# Substitutions in a minibinder against glycine/sarcosine/betaine reductase selenoprotein B

The target is glycine/sarcosine/betaine reductase selenoprotein B (GRDB) from Pseudomonadota.

Target sequence: MADTAQFAPDFDAPIEYMRRTREYYLALGYDNPYRWAHYVDAPFQPLKKPLTDSTLVLISTAAPYQPDKGDQGPGAAYNAGAKFYTVYSGDTAVDHDTRISHIGYDRKHTTAKDSNTWFPLPLMREFAAAGRFKLAKRFHGAPTNRSQRVTLETDAPEILARCRQDQVDAALLVPT

Starting binder sequence: SNVIAALLRELNGQSSDEILFLSADFQRISGSQYPYPLPSPEGRIEERTVESDEENAARDVLEKLFDEV

A model of the two together, with the target as the first chain:
Amino acid sequence: MADTAQFAPDFDAPIEYMRRTREYYLALGYDNPYRWAHYVDAPFQPLKKPLTDSTLVLISTAAPYQPDKGDQGPGAAYNAGAKFYTVYSGDTAVDHDTRISHIGYDRKHTTAKDSNTWFPLPLMREFAAAGRFKLAKRFHGAPTNRSQRVTLETDAPEILARCRQDQVDAALLVPT
Amino acid sequence: SNVIAALLRELNGQSSDEILFLSADFQRISGSQYPYPLPSPEGRIEERTVESDEENAARDVLEKLFDEV
């Protein structure tokens, strides 16, 4: 059930970035993805440095390729055996063989050959090479299809601890 | 996407004075009945088609997001 009172344009002028993010998601066909996040109670801390001096980390729900877990190829049927159940990290300076294990992905609108639509590490490297921001040395993977309680009590604290270890200023979460 | 929304809210709540957590999703919206693009300033609606380059669409969204941060 959507509740427009939880995200109202005149609630808080310092949340302009969140309003524009909501508008972009609606333009991409989302049914108001930030309503679940309850934008009116989300913290609205501005970035503490200019973006060009900030370190950004990618956080994704992409699965690492697991060669002993059956078919995980582009266009493969959903493979519950290839799910992962713990936060993981990888080196942002190299390419990674990541896969989509989400049952609802694999639509005709994406091919899984261009990882930027679900694992945009190449694009983030491109932006960092152009000087838009500094890219953190690690990215992190967050498991999905778990209870909300496990996500909030286990995965979120682990992600935050790793972000703090890497001294990042901002994080971009991209779901599969 | 409910997992990502919950994660985003919790992470921003736990780190409110240190780390800004943002999200972007470049594919379908689960449960949406009205996948309309954002209207342009001139009131025209631009819609991505199946012929659009998915990399360029993702780049465009990220570029706009980073311009606003």

All structures and outcomes described here are computed predictions, not laboratory measurements.

Mutant 1. A5G+N12L+G13S alters the first helix of the starting binder, our initial baseline. Binder Asn12 grazes target Pro43, while the other two residues have no stable partner. The combination is predicted to be roughly neutral, so the baseline stays. The new leucine reaches target Ala156, Ile159 and Leu160, but the binder shifts and its Leu7 leaves Ala156, suggesting that packing is traded rather than added.

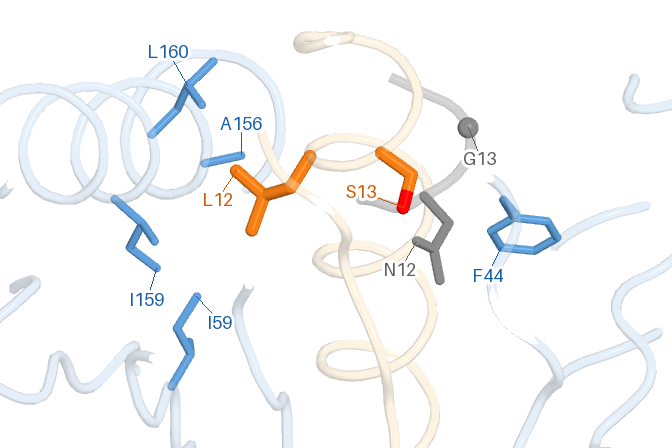
N12L+G13S near target Ala156, Ile159 and Leu160, with the old binder overlaid on the new pose (old side chains gray, new ones orange, target residues blue). Only one of the repeated predictions is pictured each time, with dashes for its possible hydrogen bonds; only those that persist from model to model count as bonds in the text.

Mutant 2. In N12F+L20W+Q27V, binder Asn12 starts beside target Pro43, Leu20 makes backbone hydrogen bonds with target Asp169 and Ala171, and Gln27 contacts target Tyr105 and Thr176. Predicted affinity falls sharply. Both new rings find hydrophobic partners, yet the binder moves, and valine loses the hydrogen bond to the target Thr176 backbone. Accommodating this bulk may cost more than burying it repays.

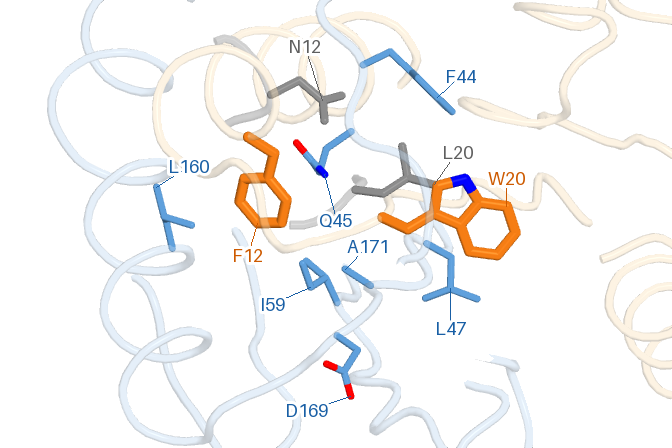
L20W and N12F with target Phe44, Leu47, Ile59 and Leu160.

Mutant 3. S23G removes a side chain in the binder's first strand that rests against target Leu173. The substitution is predicted to boost binding and becomes the baseline. Glycine only brushes target Leu172 and Leu173, but the binder resettles, its Pro39 meeting target Phe44 and its Asp53 and Glu55 moving away from target Asp114. A better-seated strand and less repulsion between negative charges are plausible reasons.

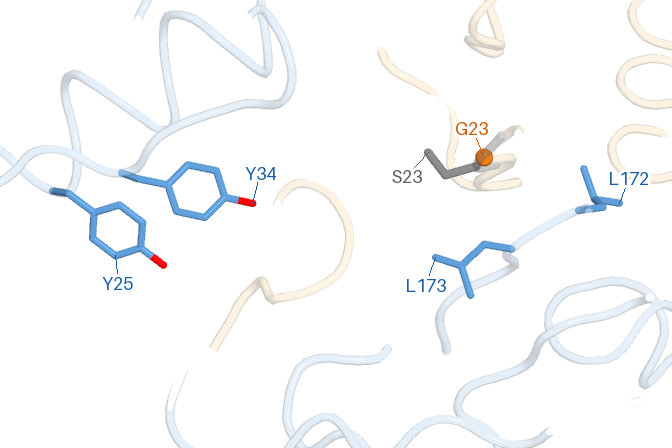
S23G with target Leu172 and Leu173.

Mutant 4. I4H+R9M+I19H replaces binder Ile4, which touches target Thr61, Leu173 and Pro175; Arg9, salt-bridged to target Asp41; and Ile19, set against target Cys163, Val168 and Ala170. The set is predicted to be strongly deleterious. Both histidines hydrogen-bond to the target backbone, but the salt bridge disappears and position 19 loses target Cys163 and Ala170. The new polar bonds probably compensate poorly for those losses.

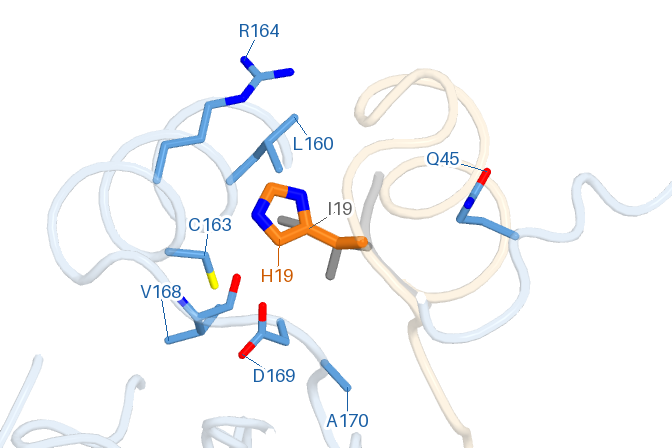
I19H with target Cys163, Val168, Asp169 and Ala170.

Mutant 5. L11K+L22Q changes binder Leu11, which lies on target Ala156, Ile159 and Leu160, and Leu22, whose backbone pairs with target Ala171 and Leu173. Predicted affinity falls steeply, and no reliable bound arrangement emerges. Placing lysine's charge on a hydrophobic patch is a possible cause, although the glutamine could also contribute.

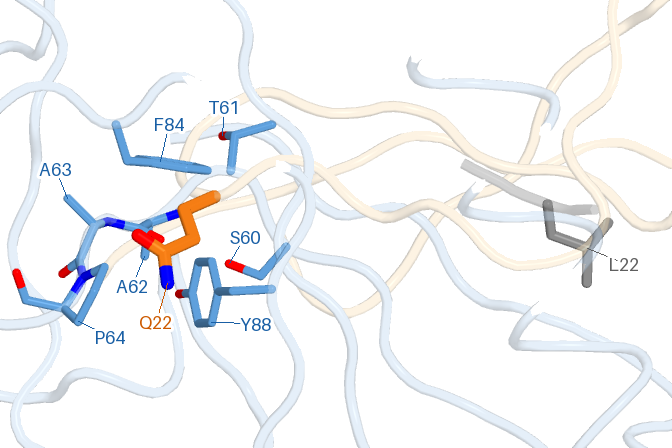
L22Q overlaid on the earlier design's pose, with target Ser60, Thr61, Phe84 and Tyr88.

Mutant 6. L8Y+L20N+F66V involves three hydrophobic binder residues: Leu8 on target Leu173, Leu20 on target Phe44 and Leu47, and Phe66 among target Leu51, Leu56, Phe127 and Phe133. Together the substitutions are predicted to diminish binding greatly. Tyrosine adds contacts, but asparagine gives up target Phe44 and Leu47 despite retaining the backbone pairing, and valine falls short of target Leu56. Lost hydrophobic packing is the likely cost.

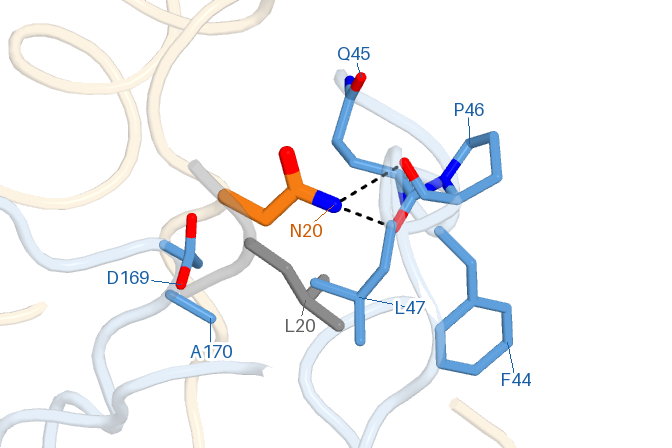
L20N with target Phe44, Gln45, Leu47 and Ala170.

Mutant 7. A5Y+L22P+S32R changes binder Ala5, lightly touching target Trp36; Leu22, paired with target Ala171 and Leu173; and Ser32, which has no stable partner. The result is predicted to be severely deleterious, and the binder cannot be placed with confidence. Proline lacks a backbone amide hydrogen, so it may break the strand pairing.

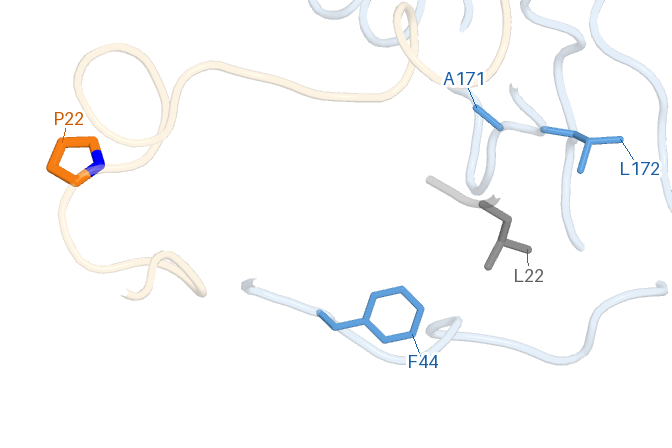
L22P overlaid on the earlier design's pose, with target Phe44, Ala171 and Leu172.

Mutant 8. Q27W+F66R replaces binder Gln27, now just brushing target Tyr105, and Phe66, in the pocket around target Leu56 and Phe127. Predicted affinity falls far below the baseline's. There is no trustworthy complex to inspect, but charged arginine seems ill suited to that oily pocket. The tryptophan's effect cannot be separated out.

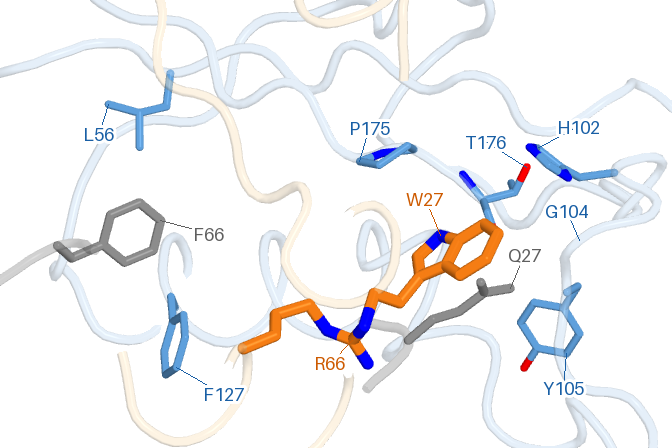
Q27W+F66R with target Leu56, Tyr105, Phe127 and Thr176.

Mutant 9. Before A5R+L8Y+S16P, binder Ala5 skims target Trp36, Leu8 touches target Leu173, and the Ser16 backbone hydrogen-bonds to target Gln45. Predicted affinity rises, and all three substitutions join the baseline. Arginine and tyrosine both reach target Tyr39, while binder Asn12 and Asp17 take over bonding to target Gln45. Added packing or a loop stiffened by proline could explain the gain. L8Y also appears in mutant 6, a reminder that a group's outcome says little about any one member.

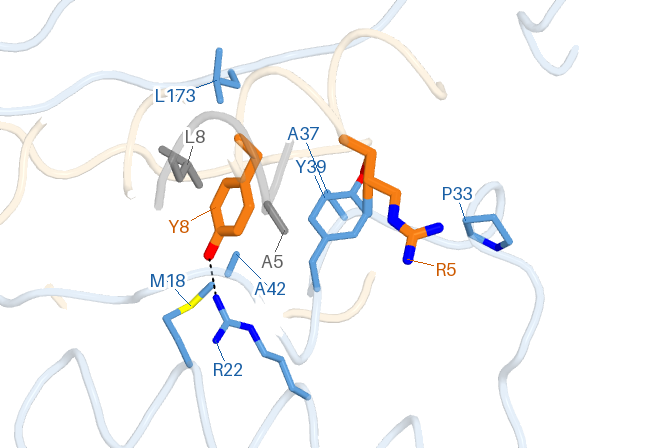
L8Y and A5R with target Tyr39, Ala42 and Leu173.

Mutant 10. I4Y puts an aromatic ring where binder Ile4 meets target Thr61, Leu173, Val174 and Pro175. Predicted affinity is essentially unchanged, and isoleucine stays. Tyrosine keeps target Leu173 and Pro175, and the shifted binder gains backbone bonding between its Gly43 and target Ala42. Gains elsewhere may offset the local losses.

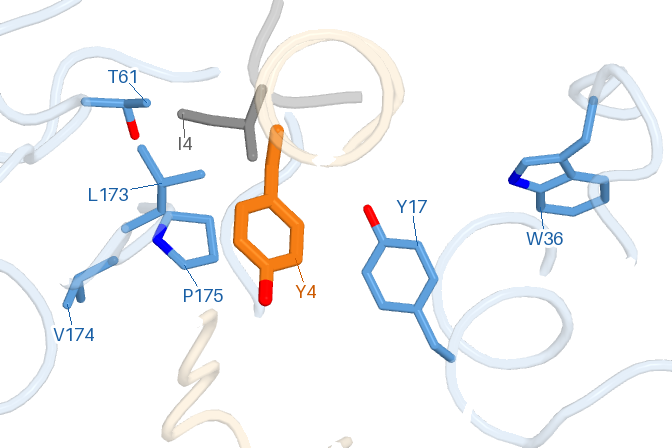
I4Y with target Thr61, Leu173, Val174 and Pro175.

Mutant 11. Y8M+F66Y alters binder Tyr8, against target Tyr39, Ala42 and Leu173, and binder Phe66, in its hydrophobic pocket. The pair is predicted to diminish binding. Methionine moves to target Asp41 and Phe44. The new tyrosine bonds to the target Arg132 backbone but loses target Leu56, Phe127 and Phe133, perhaps because satisfying its hydroxyl draws the ring out of the pocket.

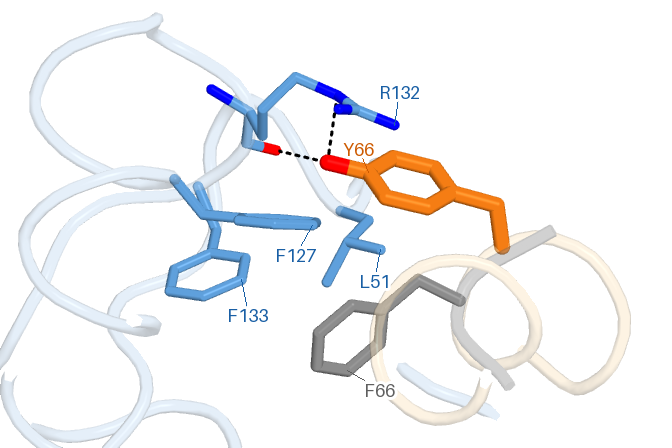
F66Y with target Leu51, Phe127, Arg132 and Phe133, the old binder overlaid on the new pose.

Mutant 12. R5M+N12M+E68L replaces three polar binder residues: Arg5 on target Tyr39, Asn12 touching target Pro43 and bonded to Gln45, and Glu68 on target Tyr17. A large fall in affinity is predicted. Binder Met5 makes only glancing contact, Met12 reaches target Phe44 but forfeits the hydrogen bond, and Leu68 has no lasting partner. The added hydrophobicity apparently fails to replace the original interactions.

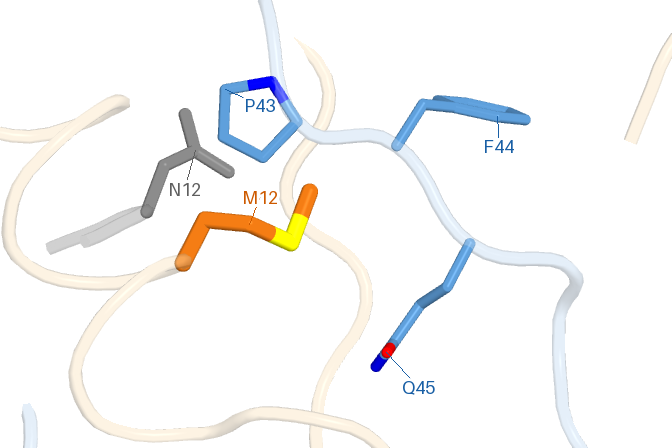
N12M with target Pro43, Phe44 and Gln45.

Mutant 13. Y8L+P37F returns leucine to binder position 8, where tyrosine touches target Tyr39, Ala42 and Leu173, and replaces binder Pro37, which has no stable target contact. This is predicted to be beneficial, and both substitutions enter the baseline. Leucine retains only target Leu173, and phenylalanine finds no steady partner, so the contacts do not readily explain the gain. Removing a proline might steady the binder's second strand.

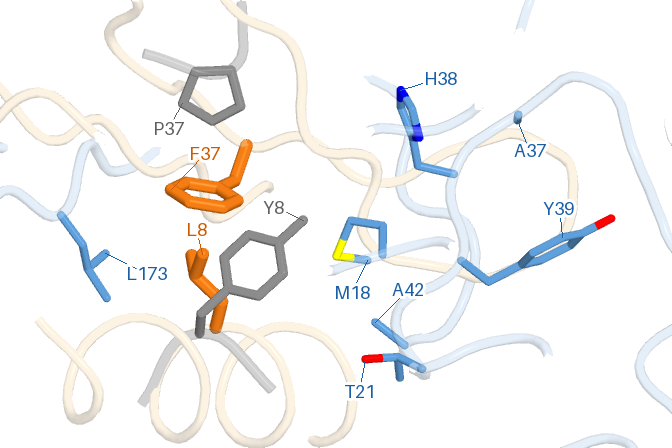
Y8L+P37F with target Tyr39, Ala42 and Leu173.

Mutant 14. L65H+F66S changes neighbors in the binder's second helix: Leu65 grazes target Leu172, and Phe66 sits among target Leu51, Leu56, Phe127 and Phe133. The pair is predicted to be highly deleterious. Neither new residue holds a target contact, and leaving the pocket unfilled probably accounts for much of the loss.

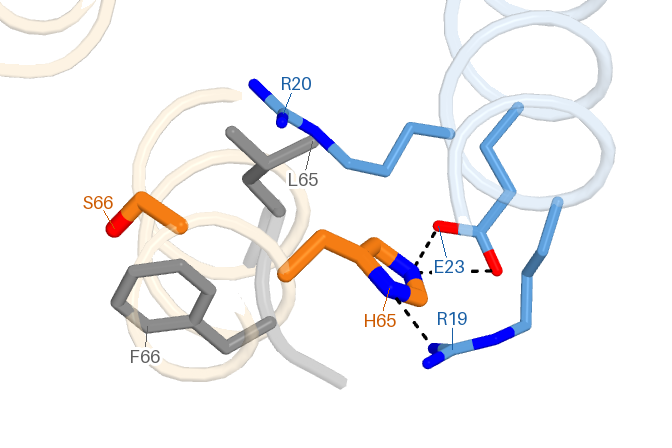
F66S and L65H with target Arg19, Arg20 and Glu23, the old binder overlaid on the new pose.

Mutant 15. E18A trims a binder loop glutamate that lies against target Arg164 and forms a salt bridge with it. Predicted affinity falls. Alanine merely skims target Val168 and Asp169. Because this is a single substitution and the binder stays in place, the lost interaction with arginine is a fairly direct explanation.

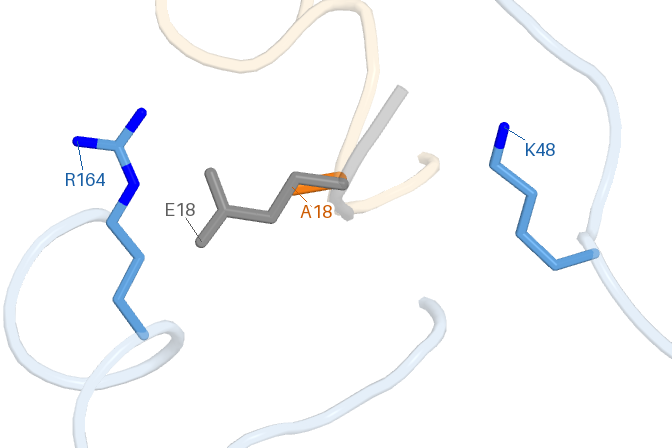
E18A with target Lys48 and Arg164.

Mutant 16. E10K+S40D+I45L changes binder Glu10 on target Leu152, Ser40 at the edge of target Phe44, and Ile45 on target Ala42. The predicted effect is about neutral, and none is carried forward. Lysine bonds to the target Leu152 backbone and reaches target Ala156, while the other two positions disengage. These changes may cancel or simply matter little.

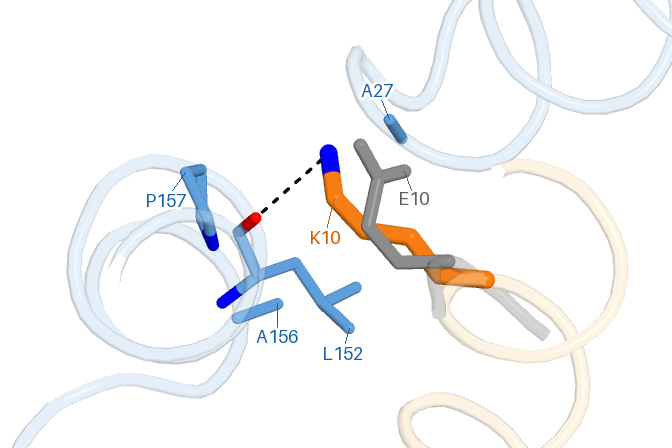
E10K with target Leu152, Ala156 and Pro157.

Mutant 17. L22W+P39F+E42H replaces binder Leu22, paired with target Ala171 and Leu173; Pro39, lightly touching target Pro43 and Phe44; and Glu42, which has no steady partner. The mutant is predicted to diminish binding. Tryptophan preserves the pairing and reaches target Leu56 and Leu172, phenylalanine meets target Pro175, and histidine meets target Phe44. However, the binder shifts and its Leu62 loses target Leu172, suggesting that the larger rings displace useful contacts.

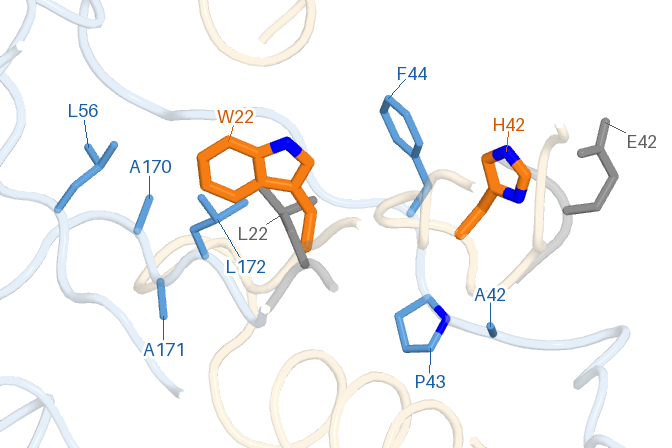
L22W and E42H with target Phe44, Leu56 and Leu172.

The best design overall is mutant 13, which carries A5R+S16P+S23G+P37F relative to the start. Its predicted affinity is far higher than the starting binder's, and its interface is modelled with confidence.

Final binder sequence: SNVIRALLRELNGQSPDEILFLGADFQRISGSQYPYFLPSPEGRIEERTVESDEENAARDVLEKLFDEV

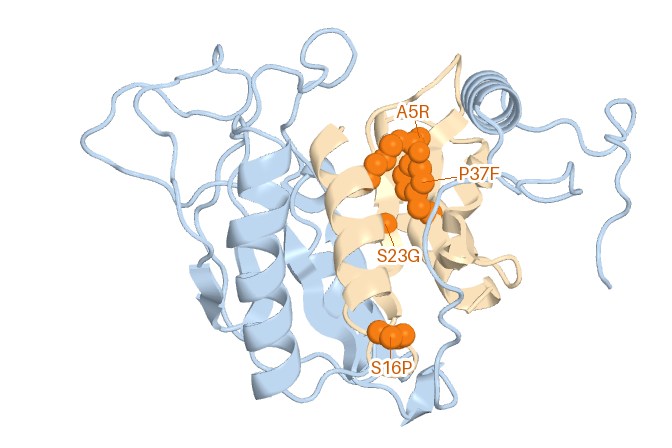
The final complex, with the target pale blue, the binder pale orange and side chains that differ from the start as orange spheres.

The predictions favor a binder whose Leu20, Leu22 and Ala24 pair through their backbones with target Asp169, Ala171 and Leu173, with glycine preferred to serine at binder position 23. Hydrophobic side chains surround this pairing. Binder Ile19 and Phe21 cover the area around target Cys163, while binder Ile4, Leu7, Leu8 and Leu11 span target Pro175, Leu173, Ala156 and Ile159. From the second helix, binder Leu62 meets target Leu123 and Phe127, and Phe66 fills the adjoining pocket. Complementary charges line the edges: binder Glu18 with target Arg164, Arg59 with target Glu126, and Glu63 and Asp67 with target Arg132. Only the first of these is tested alone.

The predictions disfavor removing binder Glu18, putting polar residues at binder positions 11 and 19, exchanging leucine at 20 or 22 for polar or much larger residues, placing proline in the paired strand, and every tested replacement of Phe66. Apart from Glu18, these cautions are inferred from combined substitutions. Overall, the favored design keeps its strand paired and its hydrophobic side chains matched to the available space, since extra contacts alone do not reliably raise predicted affinity.